# Mutating an antibody against a PepSY domain protein

The target was a PepSY domain-containing protein from Hyphomicrobium sp., possibly a single domain of it. Its binding site combined a helical face, a hydrophobic patch on neighbouring strands and two loops bearing positive charges.

Target sequence: MPIHVSEAQAAEEAAVIAAQIRKQGFVCDRPLRAEAERERSKPNEAVWVLKCQNATYRVRLIPKRAADVERID

Starting antibody Fv: VH: QVQLVESGGGVVQPGRSLRLSCAASGFTFSSYNMHWVRQTPDRGLEWVAIIQLLGGEPFYADSVKGRFTISRDNYKNTLYLQMNSLRAEDTAVYFCARNSFLATGTDGFDYWGQGTLVTVSS VL: DIQMTQSPSTLSASVGDRVTITCRASQSISDYLAWYQQKPGKAPKLLIYKASSLYTGVPSRFSGSGSGTEFTLTISGLQPDDFVTYYCLQLKDTFTFGQGTKVEIK

The predicted pose of the binder on its target:
Amino acid sequence: MPIHVSEAQAAEEAAVIAAQIRKQGFVCDRPLRAEAERERSKPNEAVWVLKCQNATYRVRLIPKRAADVERID
Amino acid sequence: QVQLVESGGGVVQPGRSLRLSCAASGFTFSSYNMHWVRQTPDRGLEWVAIIQLLGGEPFYADSVKGRFTISRDNYKNTLYLQMNSLRAEDTAVYFCARNSFLATGTDGFDYWGQGTLVTVSS
Amino acid sequence: DIQMTQSPSTLSASVGDRVTITCRASQSISDYLAWYQQKPGKAPKLLIYKASSLYTGVPSRFSGSGSGTEFTLTISGLQPDDFVTYYCLQLKDTFTFGQGTKVEIK
């Protein structure tokens, strides 16, 4: 069985979230990590904190809607 | 083509456990919210649980909280439902379903498996 | 939280008829409403999403309308394959199906 590496998983997650906000015109120079924010998430509304080289964003993902993106640093 | 295939259903006694699997193919599994939905003739369709995209959060219907655990393995493209402390009212056909991610899709469960039957009986 | 009341529970109609099915939410769900068709022994199929958007491959005789708390599915010119069960689903806050409407041949 392959073993998932925490760093590789974090990079994949950051890349997926960054791709979405870049489509919406937000600058993410290099996605470094993304963490799910449990206390803010709802069943149909995933909340992530995305750390980019240039900025940190809170990203609220709602299916079929544009993400709600807030710079928090 | 998108496919979802459930497995692991069967007949079990009350109080026992069962683990369901849903094998996904034809799409980028890790980028989708995944769901379990169950159905009985008398209660119709009932949402059971979601596991959000990537390594996101699980959420549950009140009727299964504390007994069921939804999980995903994004390497194996597989969704799971661990069902503990099973009760007669958990008897149902269990479907896995995907929900679309953001602007690339529909807001709804657009692909479903064919279901796996769980019977909880003495 | 959000209750979905679907009516009628059973609907009798003839081929060619125009029928409407209604779902009412206990609080506003904006347009977070989908409609499903289900044939016996099969998984549900998505018909309508975002209250009024027709899913790819679904015949144009199916249409959805509504926003907020009141939603309708309309089938214009019922076909033999349409005498099955229909469900609404709210996706605003958790996920709640209506109890279903069985469309039967008169």

Numbering is sequential along each chain, not by an antibody scheme. Binder residues are labelled heavy or light, and all others belong to the target. Every structure and mutation effect here was inferred from computer predictions, not measured.

Initially, heavy L53 and L54 in CDR-H2 covered the patch around target V16, I17, W48 and L61. Heavy Q52, heavy F59 and light F95 gathered around the target's P43 loop, while CDR-H3 and the light chain met its K64 and R65. Each step mutated the current lead, the best design up to that point.

## Step 1: heavy F59->E + heavy S100->Y + light S53->F

With these mutations, predicted binding weakened sharply. Heavy F59 had rested against target S41, K42 and P43, while the other two positions contributed little contact. The variant could not be placed reliably. Trading an aromatic face for a carboxylate was a plausible cause, though it was not tested alone.

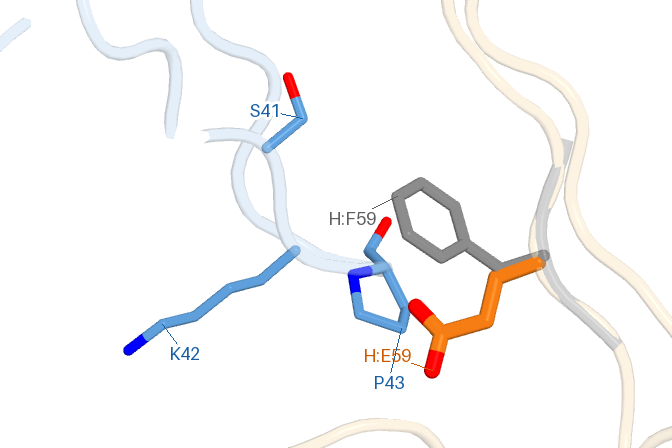
Heavy F59->E overlaid on the earlier pose near target S41, K42 and P43, with the old side chain gray, the new one orange and target residues blue. Only one of the repeated predictions is pictured each time, with dashes for its possible hydrogen bonds; the text goes by what most predictions agree on, which may be fewer bonds.

## Step 2: light D31->S + light Y49->M

With light D31->S + light Y49->M, the binder was expected to bind less tightly. The neutral serine lost the salt bridge to target R65, and methionine only grazed K64, where the framework tyrosine had packed. Heavy L102 also slipped off target Q20.

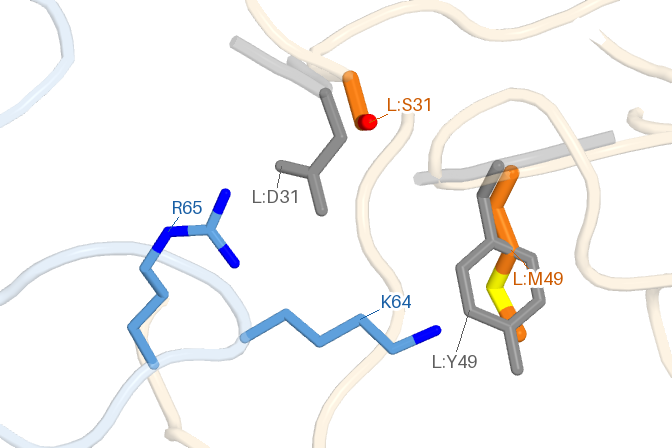
Light D31->S + light Y49->M beside target K64 and R65.

## Step 3: heavy L53->W + heavy G56->E + heavy F59->S + heavy G105->A

Carrying this set, the binder was predicted to bind far worse than the current lead. No dependable pose emerged. Tryptophan may have crowded target L61, glutamate put a charge where glycine had skirted W48, and serine removed the ring beside P43. Any of these could have mattered.

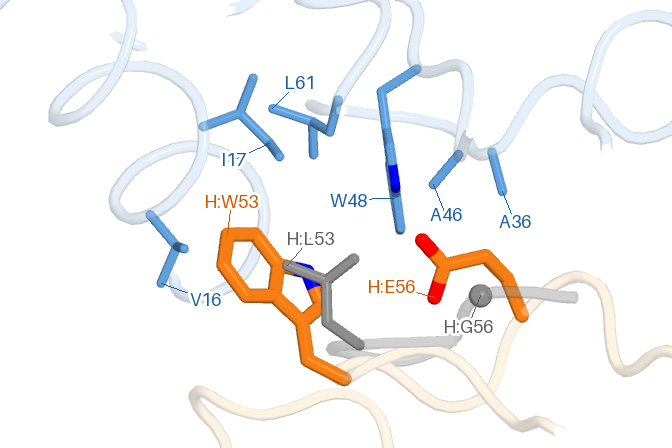
Heavy L53->W + heavy G56->E overlaid on the earlier pose near target A36, W48 and L61.

## Step 4: heavy F101->Y + heavy L102->M + light Y49->R + light S53->Q

With these four mutations, modelled binding held steady, and the lead stayed unchanged. Heavy Y101 still lay against target L61. Heavy M102 packed against Q20 and L61 but lost a backbone hydrogen bond to K64, a residue that light R49 also released. The conservative CDR-H3 swaps may have preserved enough packing to absorb those losses.

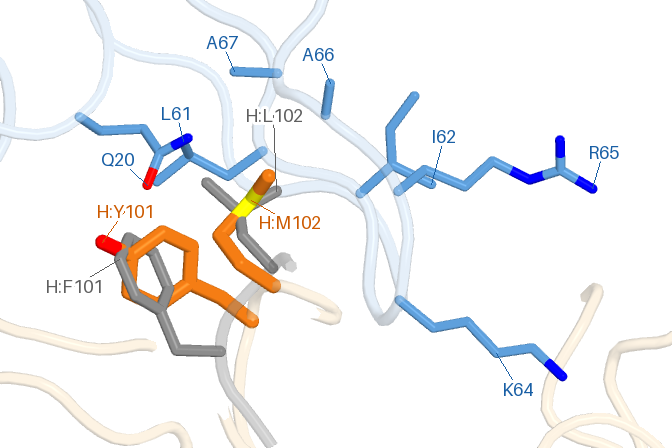
Heavy F101->Y + heavy L102->M near target Q20, L61 and K64.

## Step 5: heavy Q52->A + light D31->S

With heavy Q52->A + light D31->S, the binder was expected to bind much less tightly, and its pose became uncertain. The glutamine had hydrogen-bonded to the backbone of target K42 and P43, which alanine's methyl group cannot do. Light D31->S had accompanied a milder decline in step 2, so the glutamine was probably the greater loss.

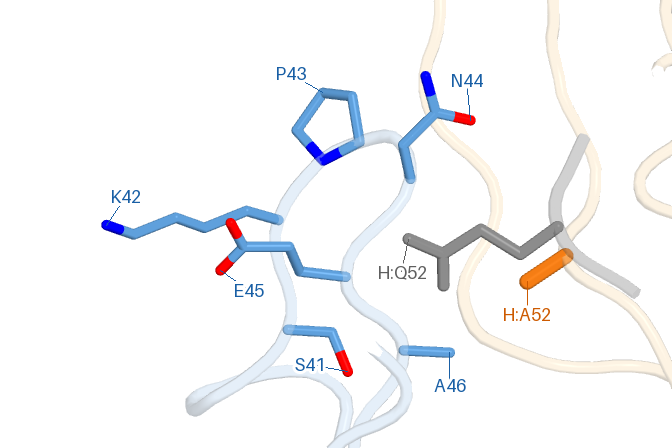
Heavy Q52->A beside target K42, P43 and A46.

## Step 6: heavy L53->Y + heavy E57->Q + light K50->E + light F95->W

Carrying these changes, the binder was predicted to bind worse than the current lead. Light E50 turned a like-charge pairing with target K64 into a salt bridge, and light W95 stayed against P43 and N44. However, heavy Q57 lost the R38 salt bridge, heavy Y53 left L61, and the pose shifted. Further packing losses at target A46 and Q20 may have helped outweigh the new attraction.

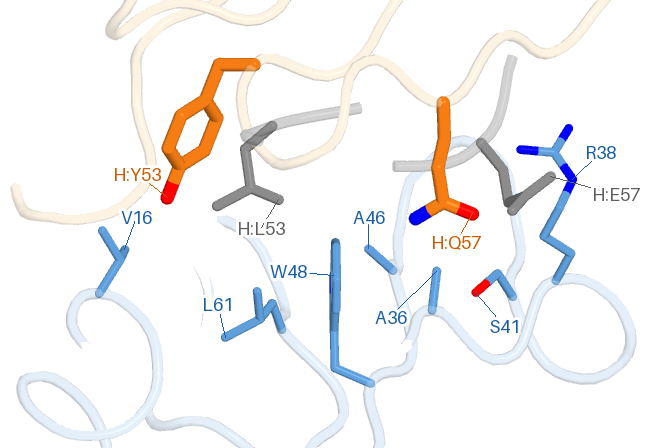
Heavy E57->Q + heavy L53->Y near target V16, A36, R38 and L61.

## Step 7: heavy S100->G + heavy G105->L + light Y32->W + light Y49->W

With this combination, computed binding weakened. Both tryptophans kept the tyrosines' packing partners, but light W32 lost the hydrogen bond to target R65, and light K50 stopped packing against K64. New backbone hydrogen bonds ran from heavy L105 to target K64 and from heavy P58 to target R38, so the contacts did not clearly explain the decline.

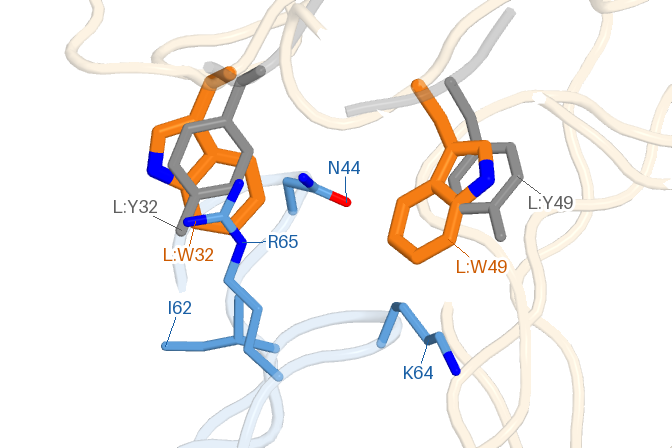
Light Y32->W + light Y49->W beside target I62, K64 and R65.

## Step 8: heavy N33->P + heavy L53->P + heavy T104->S

With these substitutions, the binder was expected to bind far less tightly. Heavy L53 had covered target L61, whereas the other two residues only brushed the target. No trustworthy pose remained. Proline restricts the backbone and removes its amide hydrogen, so CDR-H1, CDR-H2 or both may have been distorted.

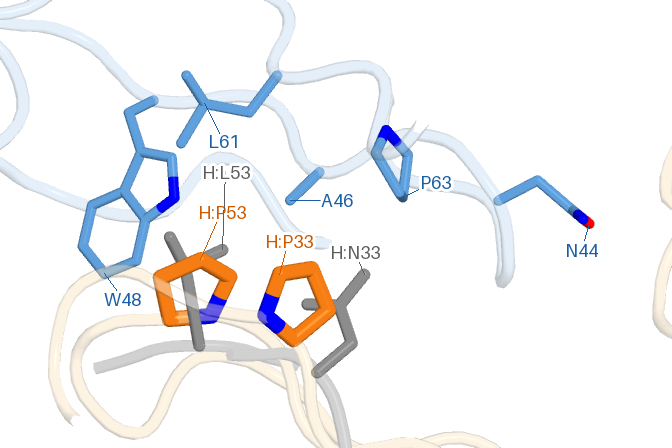
Heavy L53->P + heavy N33->P near target W48, L61 and P63.

## Step 9: heavy E57->V + heavy S100->D

Carrying heavy E57->V + heavy S100->D, the binder was predicted to bind better, and it became the current lead. Valine gave up the salt bridge but still packed against target R38, whose long side chain offers nonpolar surface. Heavy D100 only brushed P63 and K64, yet its negative charge may have suited that basic loop. Neither mutation could be credited alone.

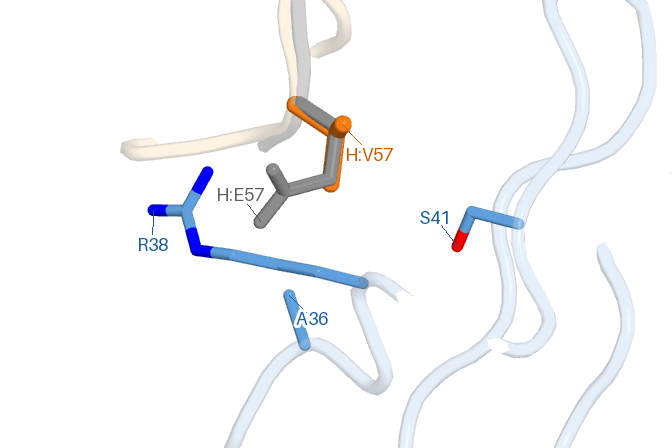
Heavy E57->V beside target A36, R38 and S41.

## Step 10: heavy L53->N + heavy L54->I + heavy V57->I

With this trio, predicted binding fell steeply. Both isoleucines kept their predecessors' partners, but the polar heavy N53 lost touch with target L61. A hydrogen bond from heavy S30 to target E12 also vanished. Uncovering part of the hydrophobic patch was a likely contributor.

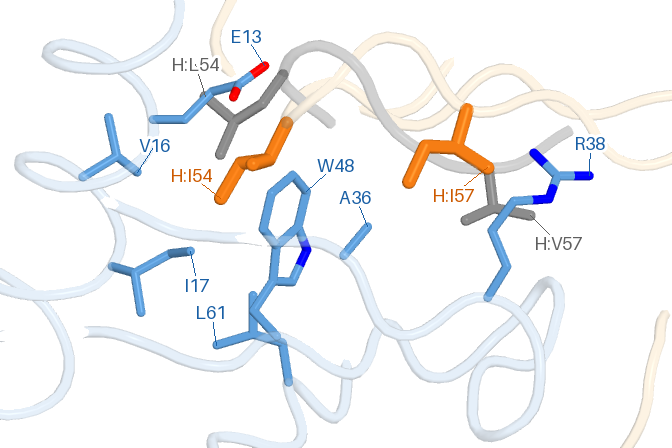
Heavy L54->I + heavy V57->I near target V16, I17, R38 and W48.

## Step 11: heavy F59->W + heavy L102->F + heavy T104->F + light F95->E

With these mutations, the binder was expected to bind much less tightly. Heavy W59 retained its loop contacts, but light E95 exchanged aromatic packing against target P43 and N44 for a hydrogen bond to N44. Heavy F104 lost threonine's hydrogen bond to K23, and light Y32 lost its bond to R65. A charge probably made a poor substitute for a ring beside the target's proline.

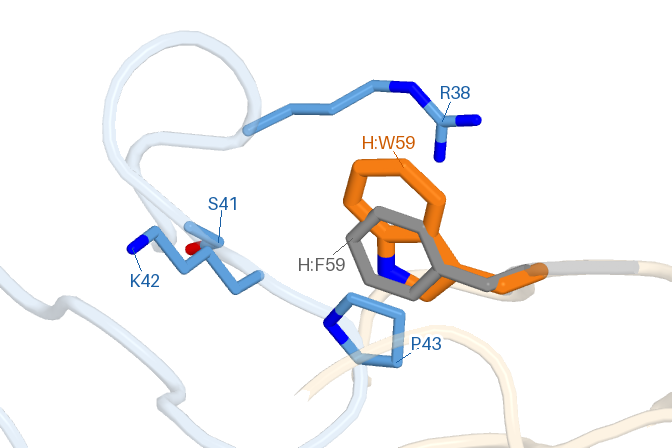
Heavy F59->W beside target S41, K42 and P43.

## Step 12: heavy A103->G + heavy G108->A + light D93->G

Carrying these small residues, the binder was predicted to bind better than the current lead and replaced it. The contacts offered little explanation: heavy G103 grazed target K64, light G93 grazed P43 and N44, and heavy A108 made no lasting contact. The changes may have let the two CDR3 loops settle more comfortably.

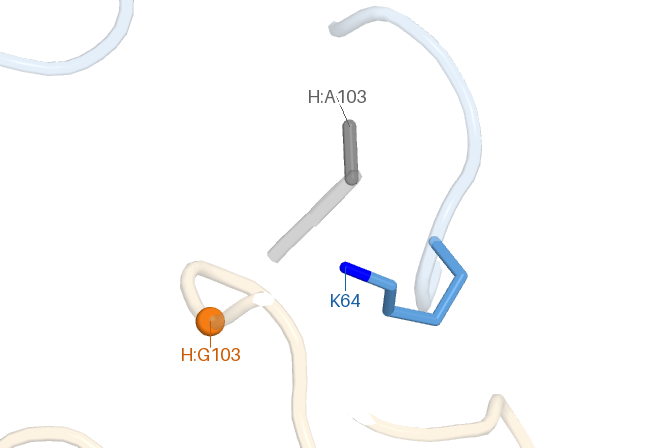
Heavy A103->G near target K64, with the old binder overlaid on the new pose.

## Step 13: heavy G55->T + heavy L102->M + heavy G103->A + light Y32->H

With this set, modelled binding weakened greatly. Light H32 lost the tyrosine's contacts with target I62 and R65, heavy M102 kept Q20 but released L61, and heavy A103 had no stable partner. Heavy T55 still hydrogen-bonded to E13. The losses clustered along one stretch of the target, but no single cause could be separated out.

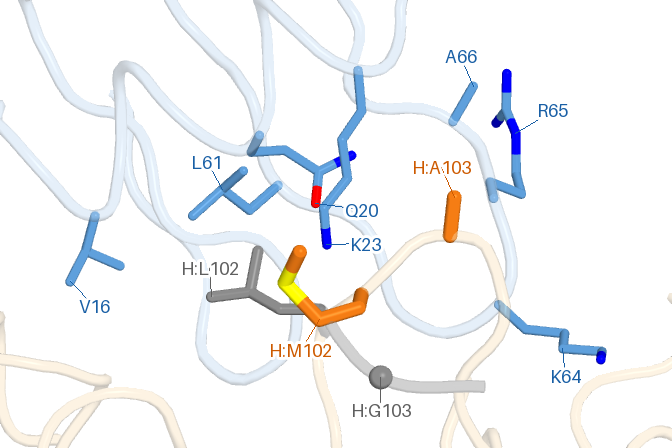
Heavy L102->M + heavy G103->A near target Q20, L61 and K64.

## Step 14: heavy L54->H + heavy V57->W

With heavy L54->H + heavy V57->W, the binder was expected to bind far less tightly. Tryptophan stayed on target R38, but the more polar histidine left V16, I17 and W48 and lay against E12 and E13. Heavy Q52 and L53 lost contacts too. New CDR-H3 bonds to target K64, including a salt bridge, apparently could not make up for the disrupted CDR-H2 packing.

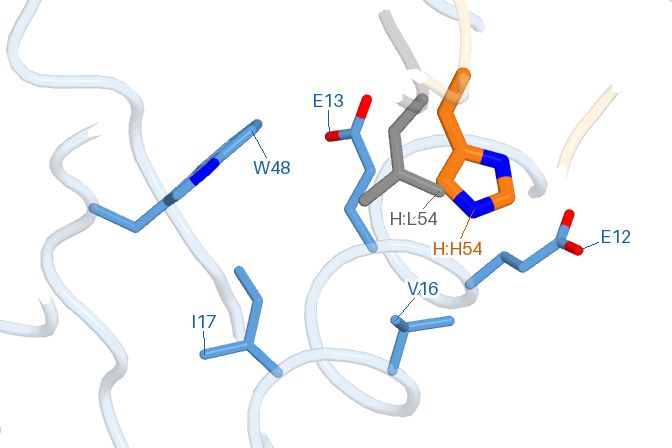
Heavy L54->H among target E12, E13, V16, I17 and W48.

## Step 15: heavy S31->L + heavy N33->S + heavy L53->F + heavy T104->S

Carrying these four mutations, the binder was predicted to bind better and became the current lead. Heavy F53 kept target L61 and also reached I17, A46 and W48, taking over I17 from heavy L54. Heavy L31 added packing against V16, and the backbones of heavy S104 and L102 hydrogen-bonded to target K64 and Q20, respectively. Heavy S33 had no stable contact. Fuller coverage of the hydrophobic patch was a plausible explanation, although the gain belonged to the whole set.

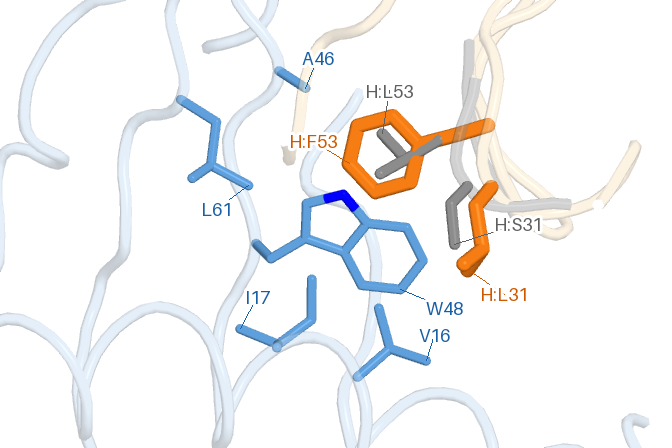
Heavy L53->F + heavy S31->L near target V16, I17, A46, W48 and L61.

## Step 16: heavy I50->L + heavy L54->P

With heavy I50->L + heavy L54->P, computed binding dropped sharply. Heavy L50 still met target P43, while the proline traded V16 for L61. Next door, heavy F53 lost its packing against A46 and W48, suggesting that proline had reshaped the loop that positioned the ring.

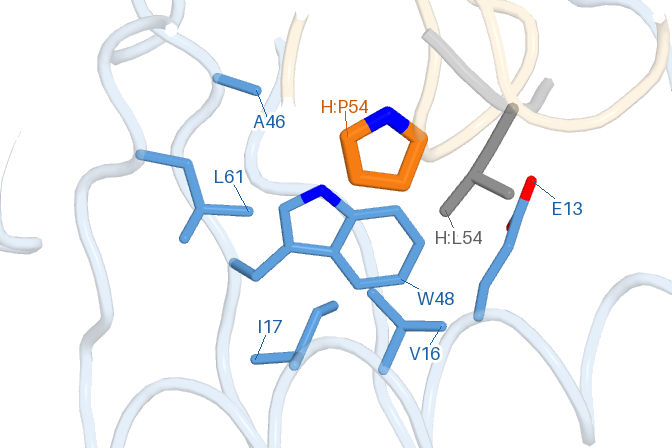
Heavy L54->P near target E13, V16, W48 and L61.

## Step 17: light Y32->R + light G93->S

With light Y32->R + light G93->S, the binder was expected to bind about as tightly, and the lead was retained. Arginine lost the tyrosine's hold on target I62 and R65, and CDR-H3 lost bonds to Q20 and K64. Light S93 gave up a backbone hydrogen bond to N44, while light T94 gained one. The contacts did not explain why the losses cost so little.

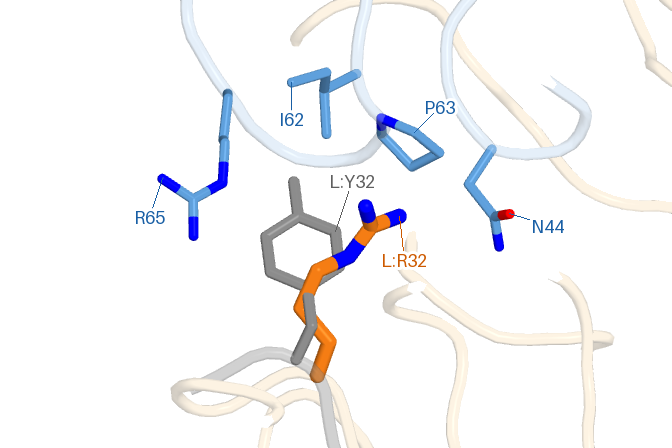
Light Y32->R near target N44, I62, P63 and R65.

## The final design

The best design came from step 15 and was predicted to bind far better than the start, with a confidently modelled interface. It combined heavy E57->V + heavy S100->D from step 9, heavy A103->G + heavy G108->A + light D93->G from step 12, and heavy S31->L + heavy N33->S + heavy L53->F + heavy T104->S.

Final sequence: VH: QVQLVESGGGVVQPGRSLRLSCAASGFTFSLYSMHWVRQTPDRGLEWVAIIQFLGGVPFYADSVKGRFTISRDNYKNTLYLQMNSLRAEDTAVYFCARNDFLGSGTDAFDYWGQGTLVTVSS VL: DIQMTQSPSTLSASVGDRVTITCRASQSISDYLAWYQQKPGKAPKLLIYKASSLYTGVPSRFSGSGSGTEFTLTISGLQPDDFVTYYCLQLKGTFTFGQGTKVEIK

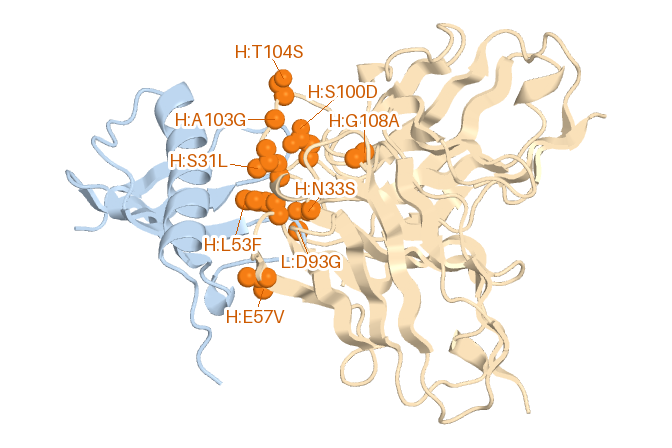
The final complex, with the target pale blue, the binder pale orange and side chains that differ from the start as orange spheres.

## What this target wants from a binder

The predictions favoured nonpolar cover for target V16, I17, A46, W48 and L61, supplied by phenylalanine at heavy 53 and leucines at heavy 31 and 54. At the target's P43 loop, they favoured heavy Q52 bonding to the backbone, with aromatic rings at heavy 59 and light 95. Near target K64 and R65, the preferred design used small CDR-H3 residues for backbone hydrogen bonds, along with aspartates at heavy 100 and light 31. Valine sufficed at heavy 57, and light Y32 was replaceable in one setting.

Because mutations came in groups, the warnings remain inferences. The predictions disfavoured proline or polar residues at heavy 53 and 54, rings larger than phenylalanine at heavy 53, and removal of the glutamine or aromatics around target P43. Designs that gained a salt bridge while losing hydrophobic packing were still predicted to bind worse, so that packing is the first thing to protect.